Engineer: A methionine flanked by leucines sits in a helical part of the site on our target, a putative polyhydroxyalkanoic acid system protein from Atopomonas. The binder is a nanobody, numbered sequentially along its chain.

The target sequence: MAIRIERDHALGLDEARNRAEQLAAKLAQKFDVRYRWEGNTLQFKRSGVDGKIDVAEHRIALFMSLGLMLAPLAGTIRGEIEKTLDQWLEE

The starting nanobody: EVQLVESGGGLVQAGGSLRLFCAASGFTIGDYITAWLRQAPGKRREWVALIFPNGNTFYADSVKDRFTISRDNAKNTVSLQMNSLKPEDTAIYFCARPDGVDDYLWGQGTQVTVSS

Co-folded model of the target and the binder:
């Protein structure tokens, strides 16, 4: 099961990185995933989850692959990500 | 050896309550996502509830607000409190944890039968 979400933004790279880390921290808390930066990409690490957030000057792209245990939650996870991105991209 | 064992199943009247237990041996249950699943006769196995190592819980819509998953780290167990039981809840209930990306460690299951 894969989640793919992309959005344009006008925040600039530094602010987009700050917002991406806020999203990653929210996901880490709610779904017990861990993350680390690798350049301008946040990498998610956990058994059953493999994902990343690519942050660029005018675009952000999120990809997440869910294993069988978390596949039933894909809609919930997608909804949380979309809600968060829509909220801070409207600022 | 790594093992999950379910207990607490039985026969109960509709509207009644039952508490299931999942005991872990050979590993610390709080380090893993633990799920309850169920399989009714002639149906596919469906997930019921999940509990994460950080304590967050999630439920299938069909059992939300009636079932509560919880964990007792001191006893190395996960439990499922089932309230307001319906005949549709009749199934073999299994606990499971991940065992790699695409596999699970399963218990043998415990039968829950809800009569009208």

Analyst: Every structure and binding effect here is a computed estimate that only experiments could confirm.

Engineer: What does V101F do in CDR3?

Analyst: Predicted affinity rises sharply, making this the current lead. The starting design has no reliable placement on the target. Now F101 lies against the target's G48, V49, S65, L66 and G67, and its backbone hydrogen-bonds to that of target L68. Glycines have no side chain, so they probably leave room for a flat ring to lie close.

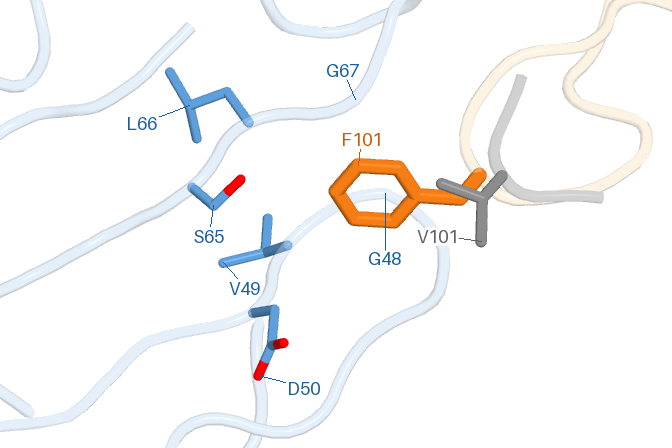
V101F near target G48, V49 and S65 to G67, with the old side chain gray, the new one orange and target residues blue. Dashes in these pictures mark polar contacts in a single prediction; the text goes by what most predictions agree on, which may be fewer bonds.

Engineer: And F101K+D102S, in the same loop?

Analyst: The pair is predicted to destabilize the complex. The ring's packing disappears, as do the hydrogen bonds from both positions to the backbone of target L68, which the new residues only graze. Either substitution could be responsible.

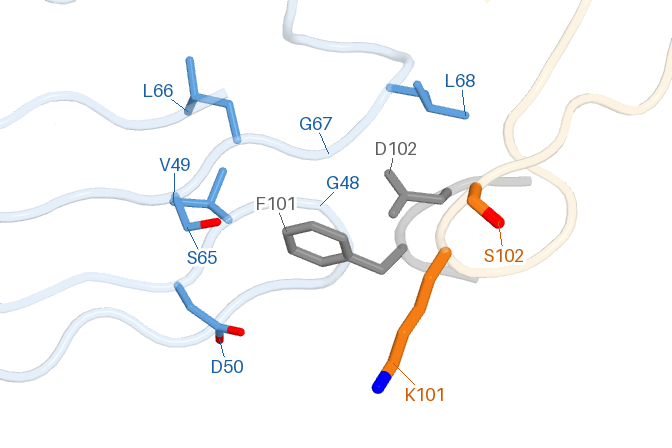
F101K+D102S beside target G48 to D50 and S65 to L68.

Engineer: What about F58I in CDR2?

Analyst: It is far less likely to bind, by the model. F58 rests against the target's helical K30, F31 and L73, and with isoleucine no dependable complex emerges. A shorter, branched side chain may be unable to span that patch.

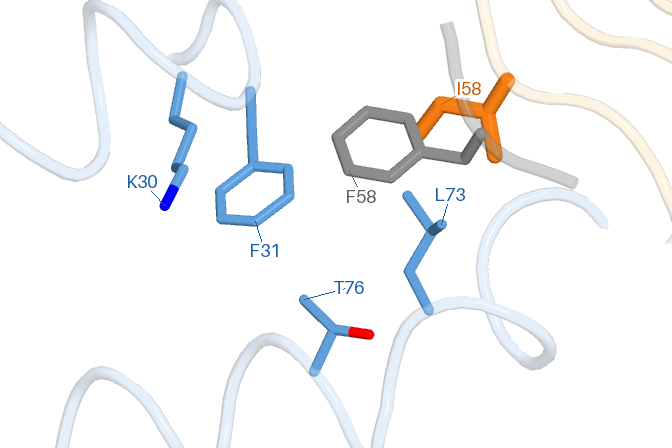
F58I with target K30, F31, L73 and T76.

Engineer: How does N54L+R97K fare, across CDR2 and CDR3?

Analyst: Predicted affinity falls. Leucine keeps N54's contact with target D32, but its side chain cannot hydrogen-bond to the backbone of target Q29. Binder position 97 only brushes target M69 either way. The lost bond is a plausible cause, though this step doesn't isolate it.

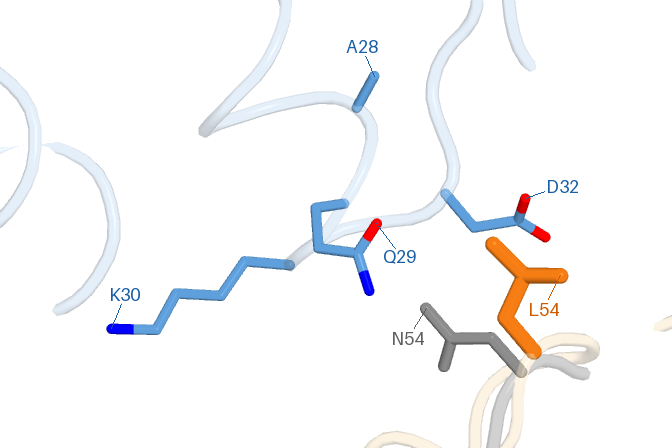
N54L near target Q29, K30 and D32.

Engineer: What happens with Y104F in CDR3?

Analyst: It is computed to be unfavorable. The ring still meets target L68 and M69, but removing the hydroxyl removes a hydrogen bond to the L68 backbone.

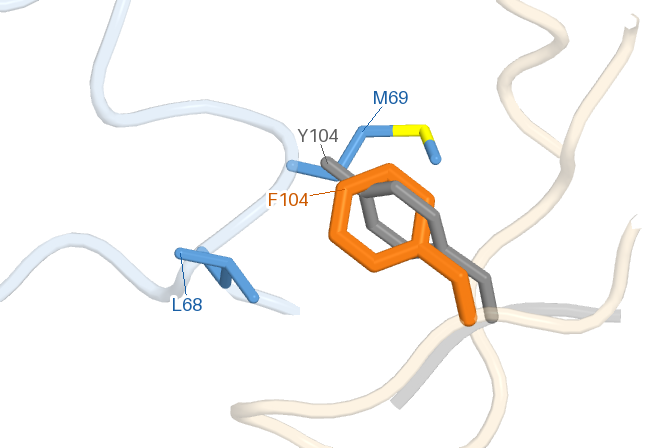
Y104F beside target L68 and M69.

Engineer: And Y104Q?

Analyst: That is predicted to be harmless but no real gain, so the current lead stays. Glutamine also touches target L68 and M69 and also lacks the hydrogen bond. Losing that bond therefore can't by itself explain the phenylalanine result, and the contacts don't distinguish the two.

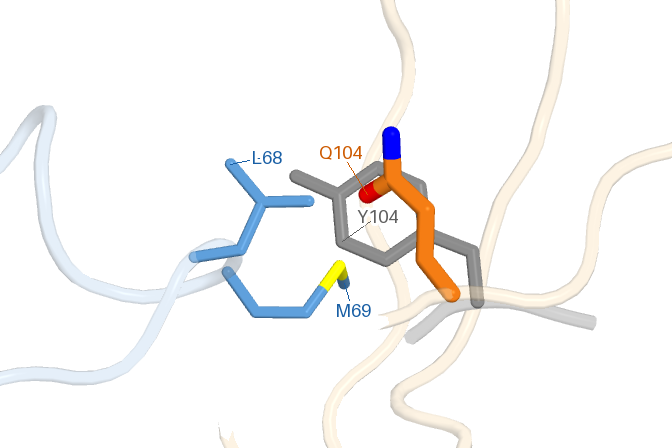
Y104Q beside target L68 and M69.

Engineer: What does N56L do in CDR2?

Analyst: It is predicted to be very harmful, leaving no trustworthy binding arrangement. N56 hydrogen-bonds to the backbone of target Q29 and K30. Leucine is similar in size but nonpolar, which suggests that the amide matters here.

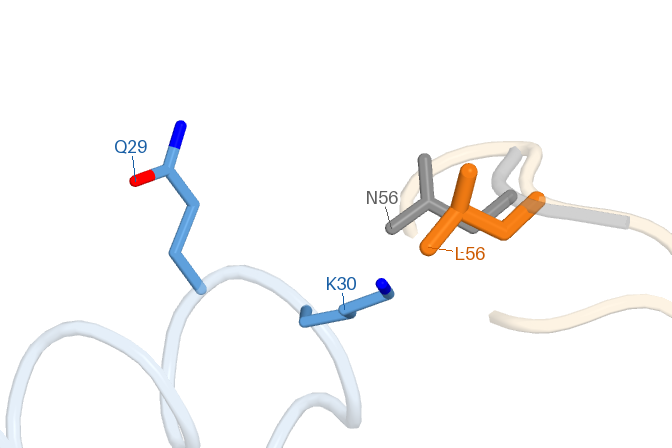
N56L with target Q29 and K30.

Engineer: How about A35L in CDR1?

Analyst: Predicted affinity falls steeply. A35 sits against target M69, and the leucine variant cannot be placed with confidence. There is probably little room beside the methionine for more than a methyl group.

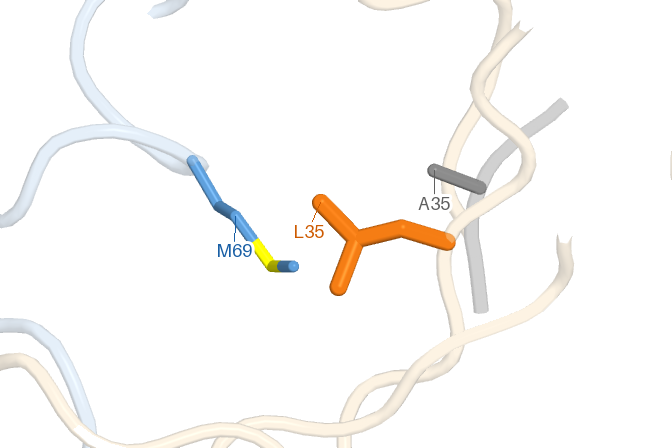
A35L next to target M69.

Engineer: What comes of L50N+F101I, in CDR2 and CDR3?

Analyst: This design is less likely to bind, by the model. Position 50 trades nonpolar contact with target M69 and L73 for a hydrogen bond to the M69 backbone. I101 reaches target G48, V49 and D50, but loses S65 to G67 and the backbone bond to L68. Binder L37 and W106 now touch target L68, and binder P98 touches target S47, apparently without making up the loss.

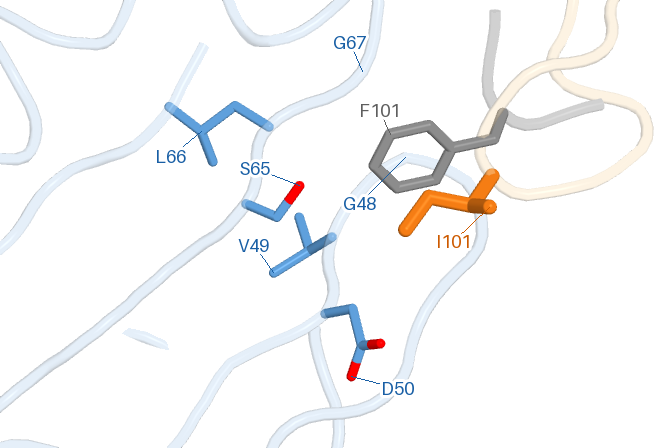
F101I near target G48 to D50 and S65 to G67.

Engineer: What about N56R?

Analyst: It is predicted to destabilize the complex. The hydrogen bonds to the backbone of target Q29 and K30 are gone. Arginine does lie against K30, but that brings two positive charges close together, which probably adds to the cost.

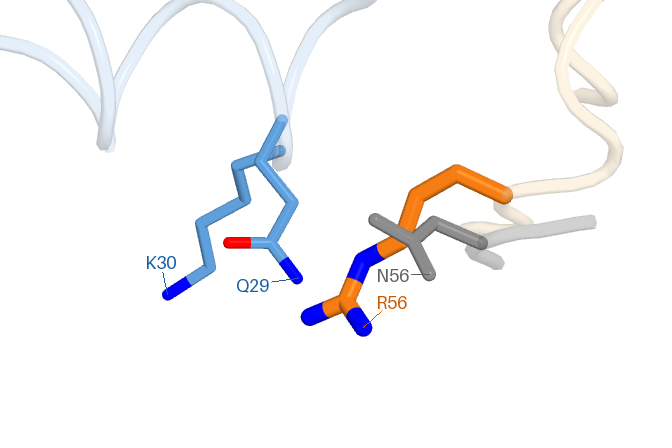
N56R with target Q29 and K30.

Engineer: And P98I+D102I in CDR3?

Analyst: That step is computed to be strongly unfavorable. I98 keeps proline's contact with target M69 and adds L70, while I102 loses the bond to the target L68 backbone and finds no lasting partner. Binder L37 gains contact with target M69, binder F101 with target D50, and binder D99 forms a backbone hydrogen bond to target S47. Meanwhile binder I33 and F52 part from target M69 and L70 respectively, and binder Y104 loses its hydrogen bond. The interface seems to shift, and neither substitution can be singled out.

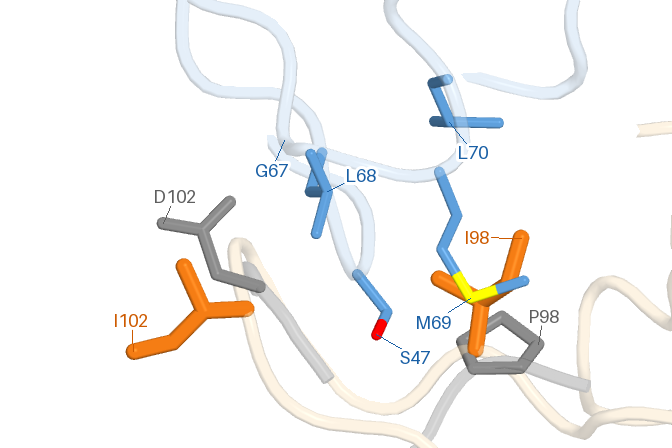
P98I+D102I near target S47 and G67 to L70.

Engineer: How does L50Y+F101S compare?

Analyst: Predicted affinity falls. Y50 touches target M69, L70 and L73 and hydrogen-bonds to the M69 backbone, and binder W47 also reaches M69. But the small S101 only skims target G67 and L68. Again, binder I33 loses target M69, binder F52 loses target L70, and binder Y104 loses its hydrogen bond. The missing ring at 101 may be the cause, though crowding by tyrosine could contribute.

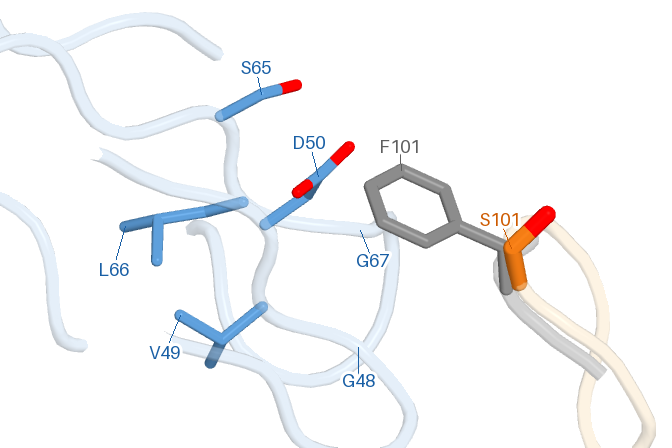
F101S beside target G48 to D50 and S65 to G67.

Engineer: What does F52Y do in CDR2?

Analyst: It is predicted to destabilize the complex severely, with no convincing fit remaining. F52 nestles against target F31, D32, L70 and L73. An added hydroxyl may lack space or a hydrogen-bond partner in this largely nonpolar spot.

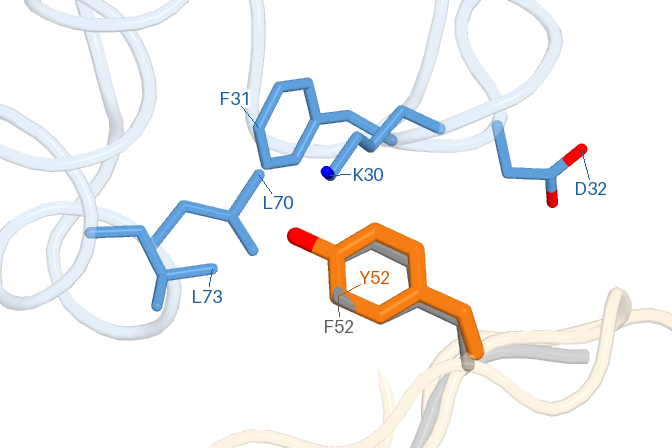
F52Y among target F31, D32, L70 and L73.

Engineer: And F101Y?

Analyst: By the model, it is much less likely to bind, and its placement becomes uncertain. Phenylalanine's fit against target G48, V49 and S65 to G67 may be too snug to accept a polar group at the ring's tip.

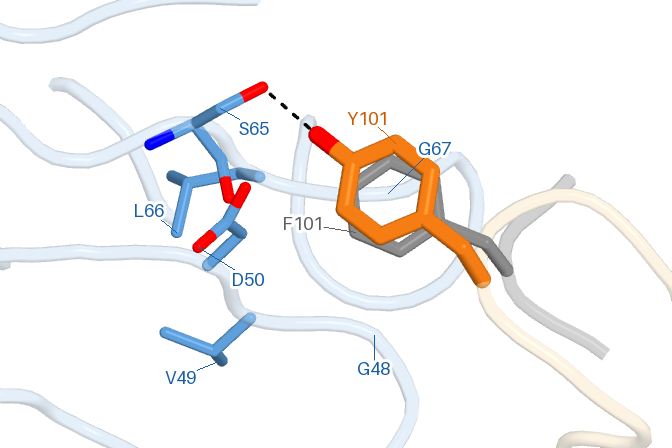
F101Y near target G48 to D50 and S65 to G67.

Engineer: What happens with F52L+Y104R?

Analyst: The pair is predicted to be helpful and joins V101F in the current lead. L52 keeps target F31 and D32 while giving up L70 and L73. R104 lies along target L68 and M69 without tyrosine's hydrogen bond, and binder N54 gains a backbone hydrogen bond to target D32. The smaller leucine might let CDR2 settle closer, but neither substitution can be credited alone.

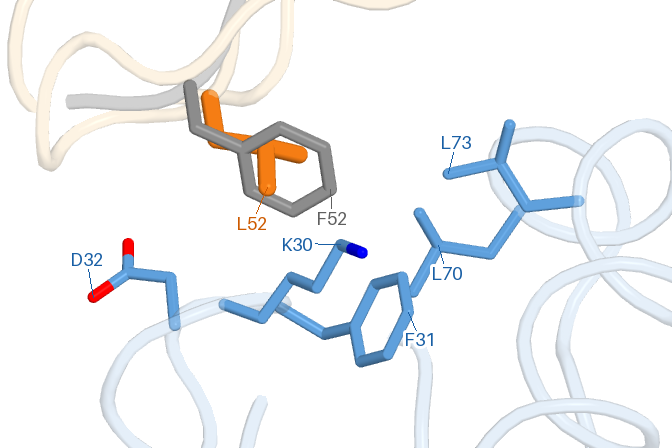
F52L among target F31, D32, L70 and L73.

Engineer: How about P98E?

Analyst: It is predicted to stabilize the complex and is carried into the current lead. Glutamate retains the contact with target M69 and adds a salt bridge to R46, on a target strand. Binder I33 now touches that arginine too. Pairing the opposite charges is the likely benefit.

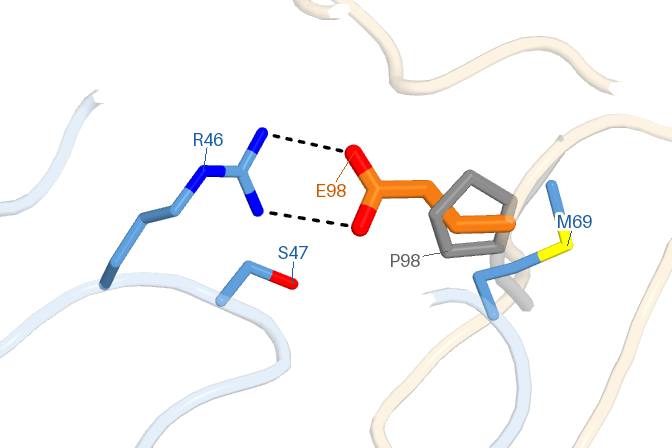
P98E with target R46, S47 and M69.

Engineer: And N56T+F101P?

Analyst: Predicted affinity falls sharply, and no reliable binding geometry remains. Threonine may be too short to reproduce N56's bonds to the backbone of target Q29 and K30. Proline lacks both F101's aromatic ring and a backbone NH, which could disturb the pairing with target L68. Their separate effects are unknown.

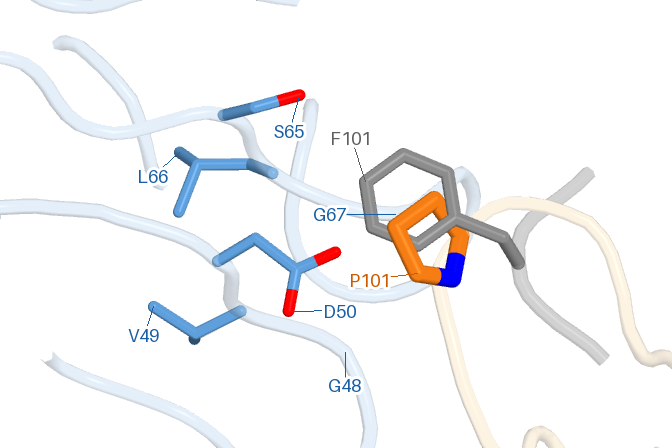
F101P beside target G48 to D50 and S65 to G67.

Engineer: Which design comes out best overall?

Analyst: The one carrying F52L+P98E+V101F+Y104R. It has a confidently predicted interface and, by the model, is far more likely to bind than the start.

Its sequence: EVQLVESGGGLVQAGGSLRLFCAASGFTIGDYITAWLRQAPGKRREWVALILPNGNTFYADSVKDRFTISRDNAKNTVSLQMNSLKPEDTAIYFCAREDGFDDRLWGQGTQVTVSS

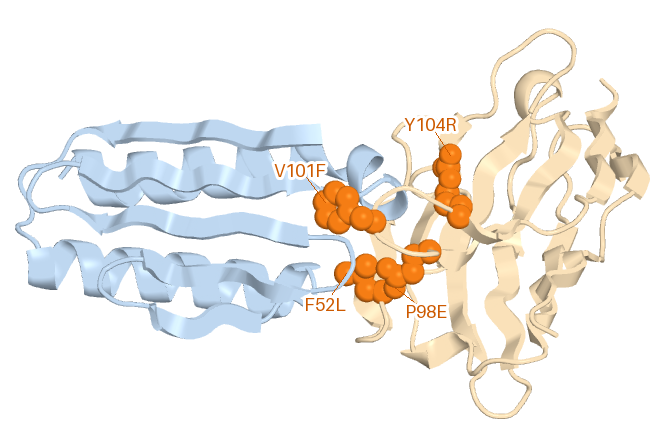
The whole final complex, with the target pale blue, the binder pale orange and side chains that differ from the start as orange spheres.

Engineer: So what does this target want from a binder?

Analyst: The predictions favor phenylalanine at binder position 101, lying over target G48, V49 and S65 to G67, and glutamate at 98 to pair with target R46. In CDR2, they favor an aromatic F58 against target F31 and L73, and asparagine at 56, probably also at 54, for bonding to the target backbone. Binder I33, a small A35, L50 and framework W47 supply nonpolar cover for target M69, L70, P72 and L73.

Binder position 52 appears to suit a nonpolar side chain, with leucine favored when paired with R104. Position 104 accepts tyrosine or glutamine but fares worse with phenylalanine. The predictions argue against adding a hydroxyl to the ring at binder 52 or 101, putting leucine's bulk at 35, or placing leucine or a positive charge at 56. They also disfavor every combination here that gives up F101 or D102, even when new contacts appear elsewhere.